The target is an ABM domain-containing protein from the Terrabacteria group: MQNGLTVELVTFKLNEGADEAAFLQAADAVMADTRQLPGYVRRELLKGDDGQWIDVVHWRSRADALAAAELFNTLPSAQAFGSFLDFTSLTMLHPVQALVWDN

The starting antibody Fv, numbered sequentially along each chain, is: VH: EVQLVESGGGLVQPGGSLRLSCAASGFTLFASQMNWVRQAPGKGLEWVGFIQDLLFKYTTEYSTSVKGRFTISRDNSKNTLYLQMNSLRAEDTAVYYCARGLLSWELEFWGQGTLVTVSS VL: DIQMTQSPSSLSASVGDRVTITCRASSSIYQAHWYQQKPGKAPKLLIYDTSDLQSGVPSRFSGSGSGTDYTLTISSLQPEDFATYYCQQAVNFKTTFGQGTKLEIK

A model of the two together, with the target as the first chain:
Amino acid sequence: MQNGLTVELVTFKLNEGADEAAFLQAADAVMADTRQLPGYVRRELLKGDDGQWIDVVHWRSRADALAAAELFNTLPSAQAFGSFLDFTSLTMLHPVQALVWDN
Amino acid sequence: EVQLVESGGGLVQPGGSLRLSCAASGFTLFASQMNWVRQAPGKGLEWVGFIQDLLFKYTTEYSTSVKGRFTISRDNSKNTLYLQMNSLRAEDTAVYYCARGLLSWELEFWGQGTLVTVSS
Amino acid sequence: DIQMTQSPSSLSASVGDRVTITCRASSSIYQAHWYQQKPGKAPKLLIYDTSDLQSGVPSRFSGSGSGTDYTLTISSLQPEDFATYYCQQAVNFKTTFGQGTKLEIK
């Protein structure tokens, strides 16, 4: 049971005309690098309605998420992933898990 | 230790130009969202604009009060942020702060500010 | 753009008082941040993500809120707390500050 994790929650739309298959390939490539970062626990990329995407990353702490964000800027895979995003649509939150229920 | 030091403020006439600098130490500028915030004498805080980190391709955004007149840039080799101010007006008179934005764009680290006075 | 309206604009209070300052957003936001500023000094972050206390900030400061309504509370006012307070939002990457609340000694 992993209580108290910091959840990085990013919502966005892709740039006009973006190739979704190419975006998913870029996302898969950045995952291999992301899971090597200190404090990484889990990641999900969710496709919502109306072109909305949600990227969810679980970190051991907010400090780990901050350090990861800085390291991300040095990763070509992260830059390629980011190139698909419409930054004007981007929101970002870092809530902490209050309660967790696993089956 | 994170430090931010603004410089380049001074007296300038309306219509003039001025470039402010913000020297950063204790962190790498290219990996951080950086903001300019100003405060007119006796007034509240006004966000001027930001420049994003490398991941977001250093995109910039400005408040409507300065858009088209001010430009934010950086020099990563000098770890220095700039604010180019053109077509200055009396209402641009303020102390200008640079500030580092964190994960939720909260401004944890601020410089001490540099005064710009726009007056005839 | 989202406007942040603080109230009150100024407040007189005594040491030991409980003080509440509010911010109302013109549309729903996810979180607010709070700053303290003393004359001649840069602002200092107090509360981030609505309710999280910045390192080194005394526990008498607290924050709460959701949607459009956010509050900063000082549970027992101390002499060093007389300052101007600002709220901030940054939804959709644009930052706006409230107009400020000046807290003065009575």

Every structure and binding outcome here is a computed prediction, not a measurement.

Light-chain Asn92, in CDR-L3, only grazes target Leu90 and Thr91. How should p.Asn92Phe rank against the starting design in predicted binding? Above it, and this variant becomes the baseline, the design on which the next mutation is made. The new ring lies against target Phe87 and Leu90, a nonpolar patch that probably suits it better than a small amide. Meanwhile, heavy-chain Leu55 replaces Leu54 against target Gln79, and heavy-chain Lys57 leaves target Ser83.

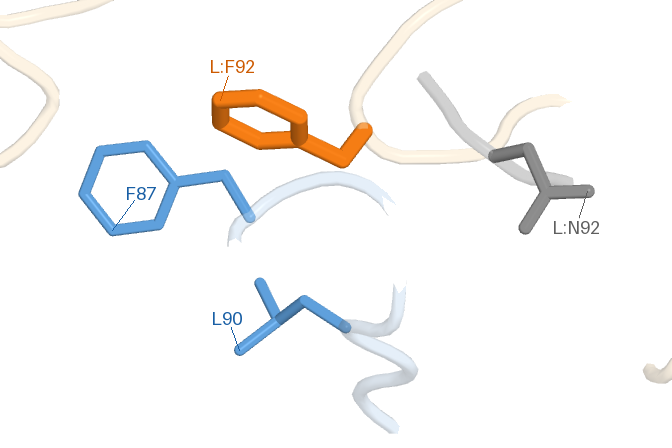
Light-chain p.Asn92Phe near target Phe87 and Leu90, with the old binder overlaid on the new pose, the old side chain gray, the new one orange and target residues blue. The close-ups each come from a single predicted structure, whose polar contacts are dashed; the description keeps to bonds found in a majority of the models.

Light-chain Phe92 now touches target Phe87 and Leu90. Should p.Phe92Ala be considered a gain-of-binding variant? No, it is predicted to lose binding, so Phe92 stays. Alanine makes no lasting contact, and light-chain Tyr30 loses target Thr91, although the earlier contacts of heavy-chain Leu54 and Lys57 return. Being nonpolar is apparently not enough without the reach to meet the patch.

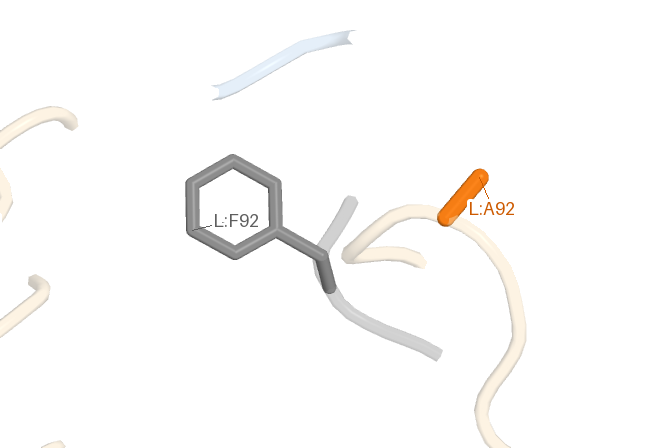
Light-chain p.Phe92Ala, with the old binder overlaid on the new pose and no target residue close enough to draw.

Heavy-chain Phe30, in CDR-H1, rests against Asn73 and Thr74 on a target helix. Is binding diminished in p.Phe30Asp? Yes, predicted binding falls sharply, and the mutation is dropped. The variant has no reliable modelled placement. Aspartate probably cannot replace the ring's broad surface, and its charge would be costly to bury.

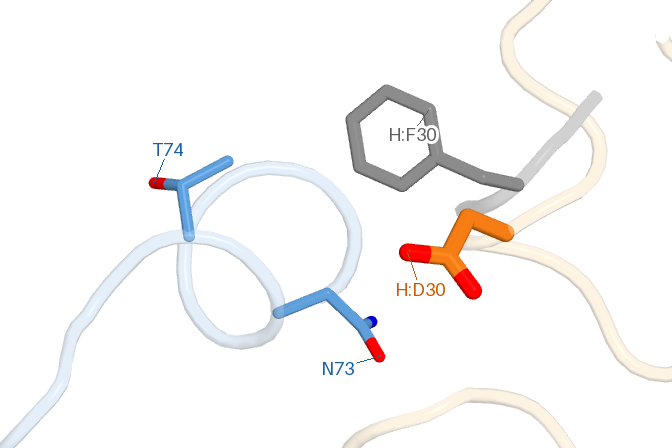
Heavy-chain p.Phe30Asp with target Asn73 and Thr74.

Heavy-chain Phe56, in CDR-H2, touches target Phe87 and Leu90, while light-chain framework residue Tyr48 lies against target Arg62. Can heavy-chain p.Phe56Ile + light-chain p.Tyr48Arg out-bind the baseline? No, it is predicted to fall far short, and neither mutation is kept. Its position on the target is uncertain. Isoleucine may cover the nonpolar patch poorly, and the new arginine may repel target Arg62, but this variant cannot separate the two effects.

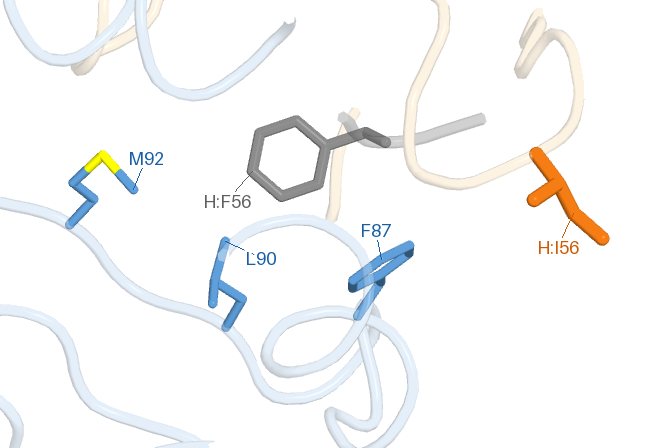
Heavy-chain p.Phe56Ile, overlaid on the earlier design's pose, with target Phe87, Leu90 and Met92.

Light-chain Tyr30, in CDR-L1, contacts target Thr91 and Leu93. Does p.Tyr30Met disrupt association with the target? No, predicted association is essentially unaffected, and the baseline stands. Methionine keeps Leu93 but loses Thr91, while heavy-chain Trp105 picks up target Met92. A flexible nonpolar side chain seems adequate beside Leu93, and the contacts gained and lost may balance.

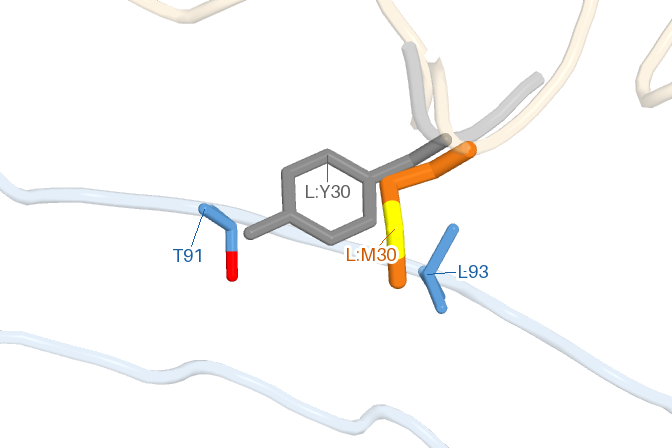
Light-chain p.Tyr30Met with target Thr91 and Leu93.

In CDR-H2, heavy-chain Leu54 makes a backbone hydrogen bond with target Asn73, and Lys57 has no persistent contact. Where should heavy-chain p.Leu54Lys + p.Lys57Arg rank in predicted binding? Above the baseline, so both mutations are carried forward. Lys54 preserves the hydrogen bond and also leans against Asn73, Arg57 reaches target Phe87, and heavy-chain Leu102 gains target Leu66. Arginine's flat, charged end often pairs well with aromatic rings, which may help here, but neither mutation can be credited alone.

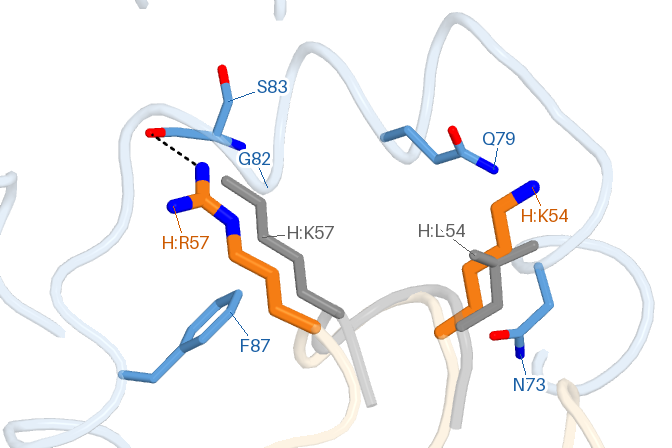
Heavy-chain p.Leu54Lys + p.Lys57Arg with target Asn73, Gln79, Gly82, Ser83 and Phe87.

Heavy-chain Leu102, in CDR-H3, now meets Leu66 on a target helix. Is p.Leu102Thr a gain-of-binding variant? No, the predicted loss is large, and leucine remains. Threonine holds no steady contact. The salt bridge from heavy-chain Arg100 to target Glu70 also disappears, as does the contact between light-chain Phe92 and target Phe87. The shorter, more polar residue probably removes a hydrophobic support that helps seat the rest of the interface.

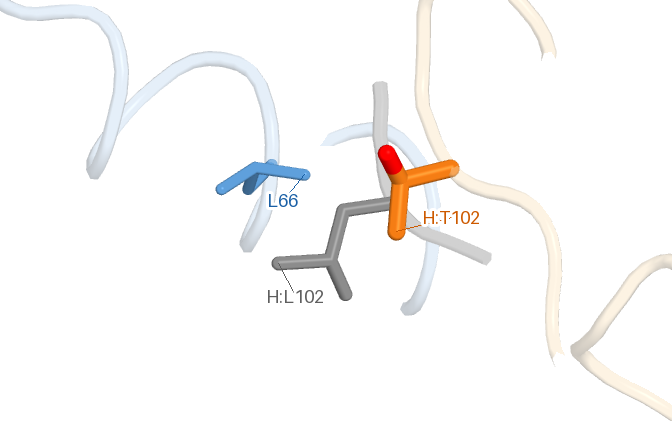
Heavy-chain p.Leu102Thr with target Leu66.

Heavy-chain Arg100, in the same loop, forms a salt bridge with target Glu70. Does p.Arg100Tyr diminish binding? Yes, severely in the prediction, so it is discarded. No dependable arrangement of the complex emerges. Tyrosine cannot balance the glutamate's charge, and its rigid ring may fit badly where a flexible side chain lay.

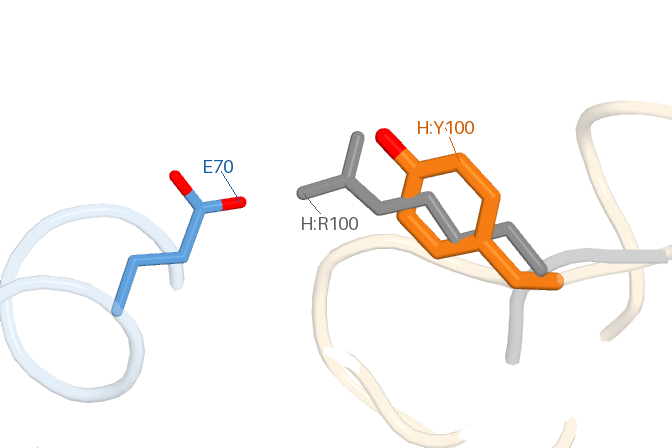
Heavy-chain p.Arg100Tyr, overlaid on the earlier design's pose, with target Glu70.

Light-chain Val91, in CDR-L3, has no steady contact with the target. Can p.Val91Asp out-bind the baseline? Yes, it is predicted to, and it becomes the new baseline. Aspartate makes no steady contact either, so the contacts do not explain the gain. An indirect effect on loop shape or local charge is possible.

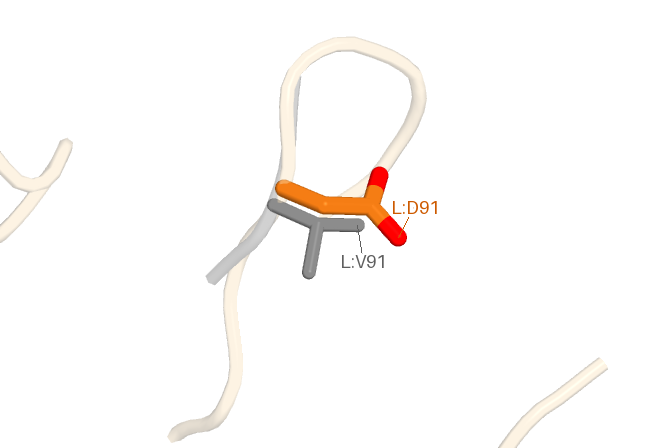
Light-chain p.Val91Asp, with no target residue close enough to draw.

Heavy-chain Ser104, in CDR-H3, hydrogen-bonds to target Arg62. Does p.Ser104Trp disrupt association? Yes, predicted association is badly disrupted, and serine is retained. The variant cannot be placed on the target with confidence. Tryptophan removes the small hydroxyl partner and is probably too bulky for this spot.

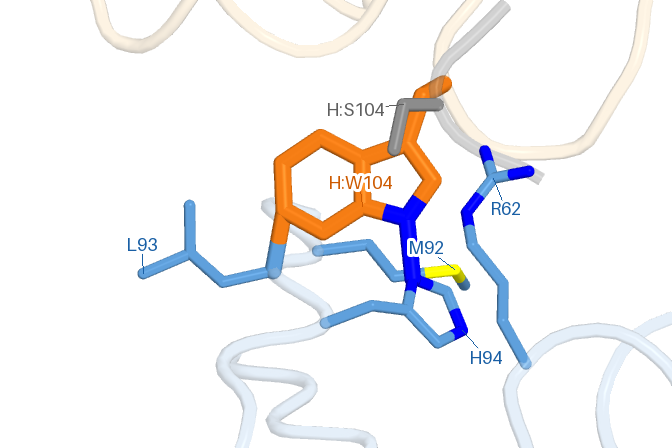
Heavy-chain p.Ser104Trp with target Arg62, Met92, Leu93 and His94.

Next door, heavy-chain Leu103 nestles among target Arg62, Ala65, Leu66 and His94. How should p.Leu103Ile rank in predicted binding? About level with the baseline, which is kept. Isoleucine touches the same residues, and heavy-chain Ser104 gains a hydrogen bond to target His94 without a clear benefit. The site seems to accept either branching pattern in a nonpolar side chain of this size.

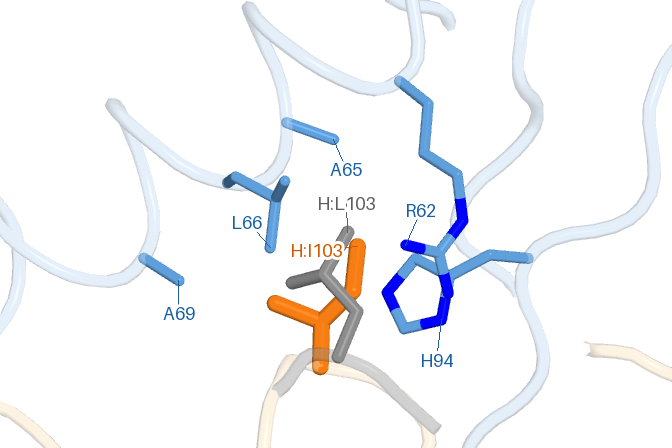
Heavy-chain p.Leu103Ile with target Arg62, Ala65, Leu66, Ala69 and His94.

Heavy-chain Ser104 still hydrogen-bonds to target Arg62 in the baseline. Should p.Ser104Asn count as a gain-of-binding variant? Yes, it gains predicted binding and is carried forward. Asparagine bonds to target His94 instead, while heavy-chain Phe56 loses target Leu90. The amide may offer a better-placed polar contact without tryptophan's bulk. A bond to His94 is probably not the whole explanation, since serine made one in the p.Leu103Ile variant with no clear gain.

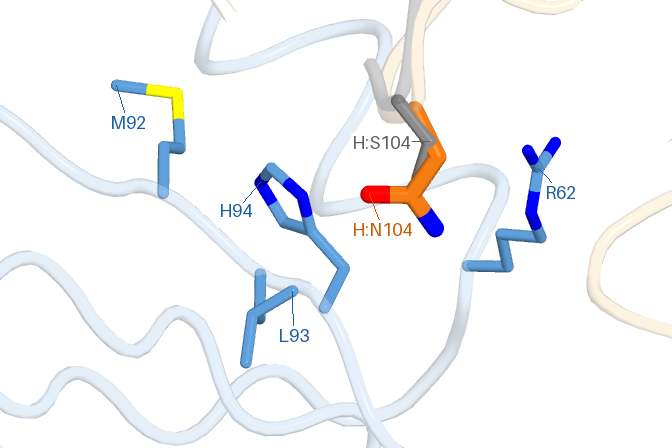
Heavy-chain p.Ser104Asn with target Arg62, Met92, Leu93 and His94.

Light-chain Tyr30 now touches only Leu93, on a target strand. Is binding diminished in p.Tyr30Phe? Yes, predicted binding declines, so tyrosine stays. Phenylalanine keeps the Leu93 contact, leaving the loss unexplained. The missing hydroxyl is the only chemical difference, yet methionine also lacks it and was tolerated on an earlier baseline, so it cannot be called a general requirement.

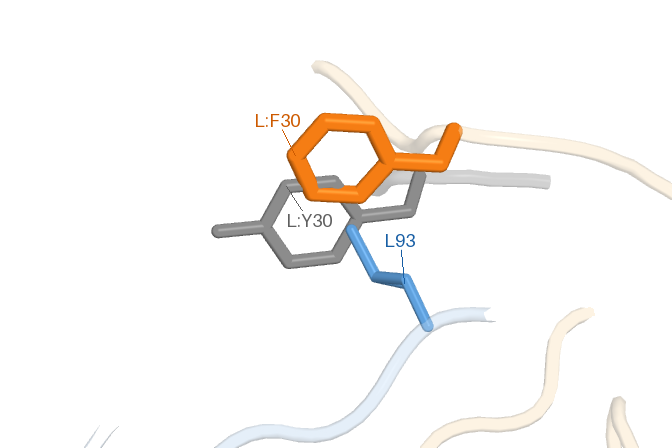
Light-chain p.Tyr30Phe with target Leu93.

Heavy-chain Phe56 now spans target Phe87 and Met92. Can p.Phe56Pro out-bind the baseline? No, it falls far short in the prediction and is set aside. The model finds no trustworthy binding position. Proline removes the aromatic surface and restricts the backbone, which may distort CDR-H2 right beside its hydrogen bonds to target Asn73.

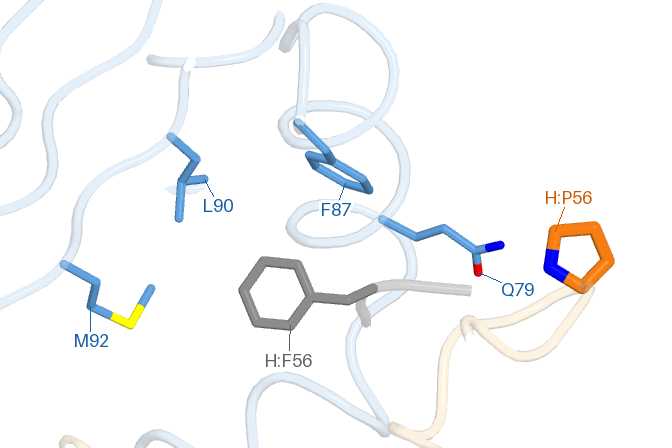
Heavy-chain p.Phe56Pro, overlaid on the earlier design's pose, with target Gln79, Phe87, Leu90 and Met92.

With heavy-chain Phe56 again between target Phe87 and Met92, does p.Phe56Leu disrupt association? Yes, predicted association weakens, and the baseline is unchanged. Leucine holds on to Phe87 but not Met92. It supplies nonpolar bulk, but apparently too little to span both partners.

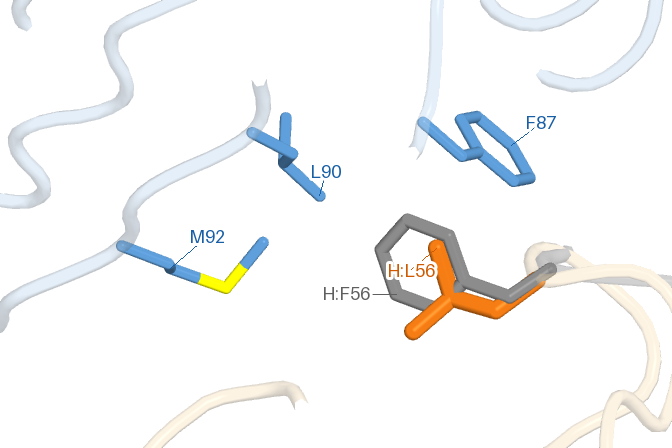
Heavy-chain p.Phe56Leu with target Phe87, Leu90 and Met92.

Starting from the same contacts with target Phe87 and Met92, where should heavy-chain p.Phe56Met rank in predicted binding? Far below the baseline, so phenylalanine remains. Methionine touches only Phe87, and heavy-chain Trp105 also loses target Met92, although light-chain Tyr30 regains target Thr91. That second loss at Met92 may explain why it fares worse than leucine. Together, the replacements suggest that this position needs a broad, rigid ring.

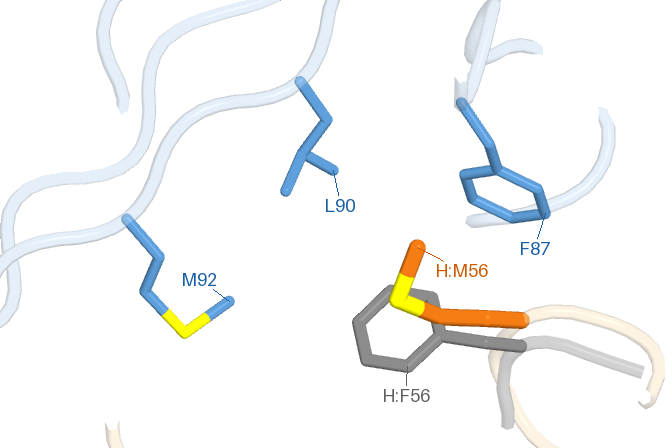
Heavy-chain p.Phe56Met with target Phe87, Leu90 and Met92.

Light-chain Phe93, in CDR-L3, lies against target Phe87 and Thr88. Should p.Phe93Arg be considered a gain-of-binding variant? No, its predicted effect is about neutral, and it is not adopted. Arginine gives up Phe87 but still touches Thr88 and hydrogen-bonds to its backbone, which may compensate. The salt bridge from heavy-chain Arg100 to target Glu70 also disappears, suggesting that this bridge alone may not account for the cost of p.Arg100Tyr.

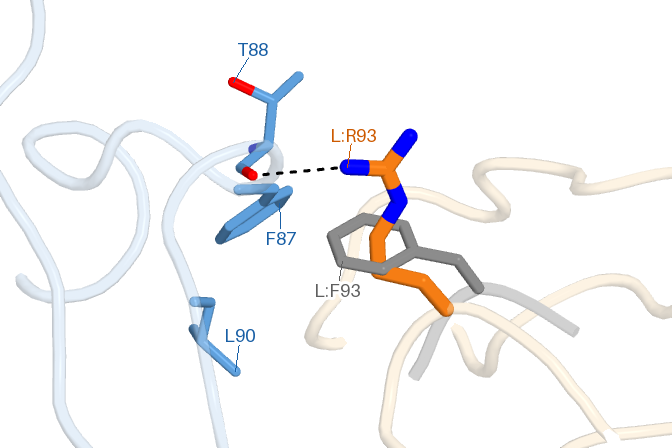
Light-chain p.Phe93Arg with target Phe87, Thr88 and Leu90.

The best design overall carries heavy-chain p.Leu54Lys + p.Lys57Arg + p.Ser104Asn and light-chain p.Val91Asp + p.Asn92Phe. It has a confidently modelled interface and is predicted to bind far better than the starting design.

Its sequence is: VH: EVQLVESGGGLVQPGGSLRLSCAASGFTLFASQMNWVRQAPGKGLEWVGFIQDKLFRYTTEYSTSVKGRFTISRDNSKNTLYLQMNSLRAEDTAVYYCARGLLNWELEFWGQGTLVTVSS VL: DIQMTQSPSSLSASVGDRVTITCRASSSIYQAHWYQQKPGKAPKLLIYDTSDLQSGVPSRFSGSGSGTDYTLTISSLQPEDFATYYCQQADFFKTTFGQGTKLEIK

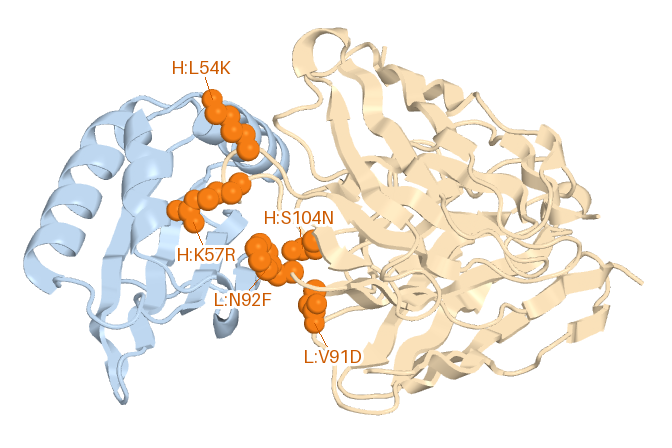
The whole final complex, with the target pale blue, the binder pale orange and the side chains that differ from the start as orange spheres.

The predictions favor aromatic coverage of the target's Phe87, Leu90 and Met92 patch, especially by phenylalanines at heavy-chain 56 and light-chain 92, with heavy-chain Trp105 alongside. Around target Leu66, they favor leucine at heavy-chain 102 and leucine or isoleucine at 103. Heavy-chain 104 does best with a compact polar residue, asparagine, reaching target His94. They also favor keeping heavy-chain Phe30 against target Asn73 and Thr74, and heavy-chain Arg100 facing target Glu70.

The final model retains hydrogen bonds from heavy-chain residues 53 to 55 to target Asn73, and salt bridges from heavy-chain Glu106 and light-chain Asp49 to target Arg62, though their importance is not tested directly. Heavy-chain Lys54 and Arg57 are favored as a pair, and light-chain Asp91 for reasons the contacts do not reveal. Light-chain 93 tolerates arginine, and light-chain 30 tolerates methionine but does worse with phenylalanine. The changes to avoid, by these predictions, are shrinking the nonpolar anchors or making them polar, removing the ring at heavy-chain 56, and putting a bulky aromatic at heavy-chain 100 or 104.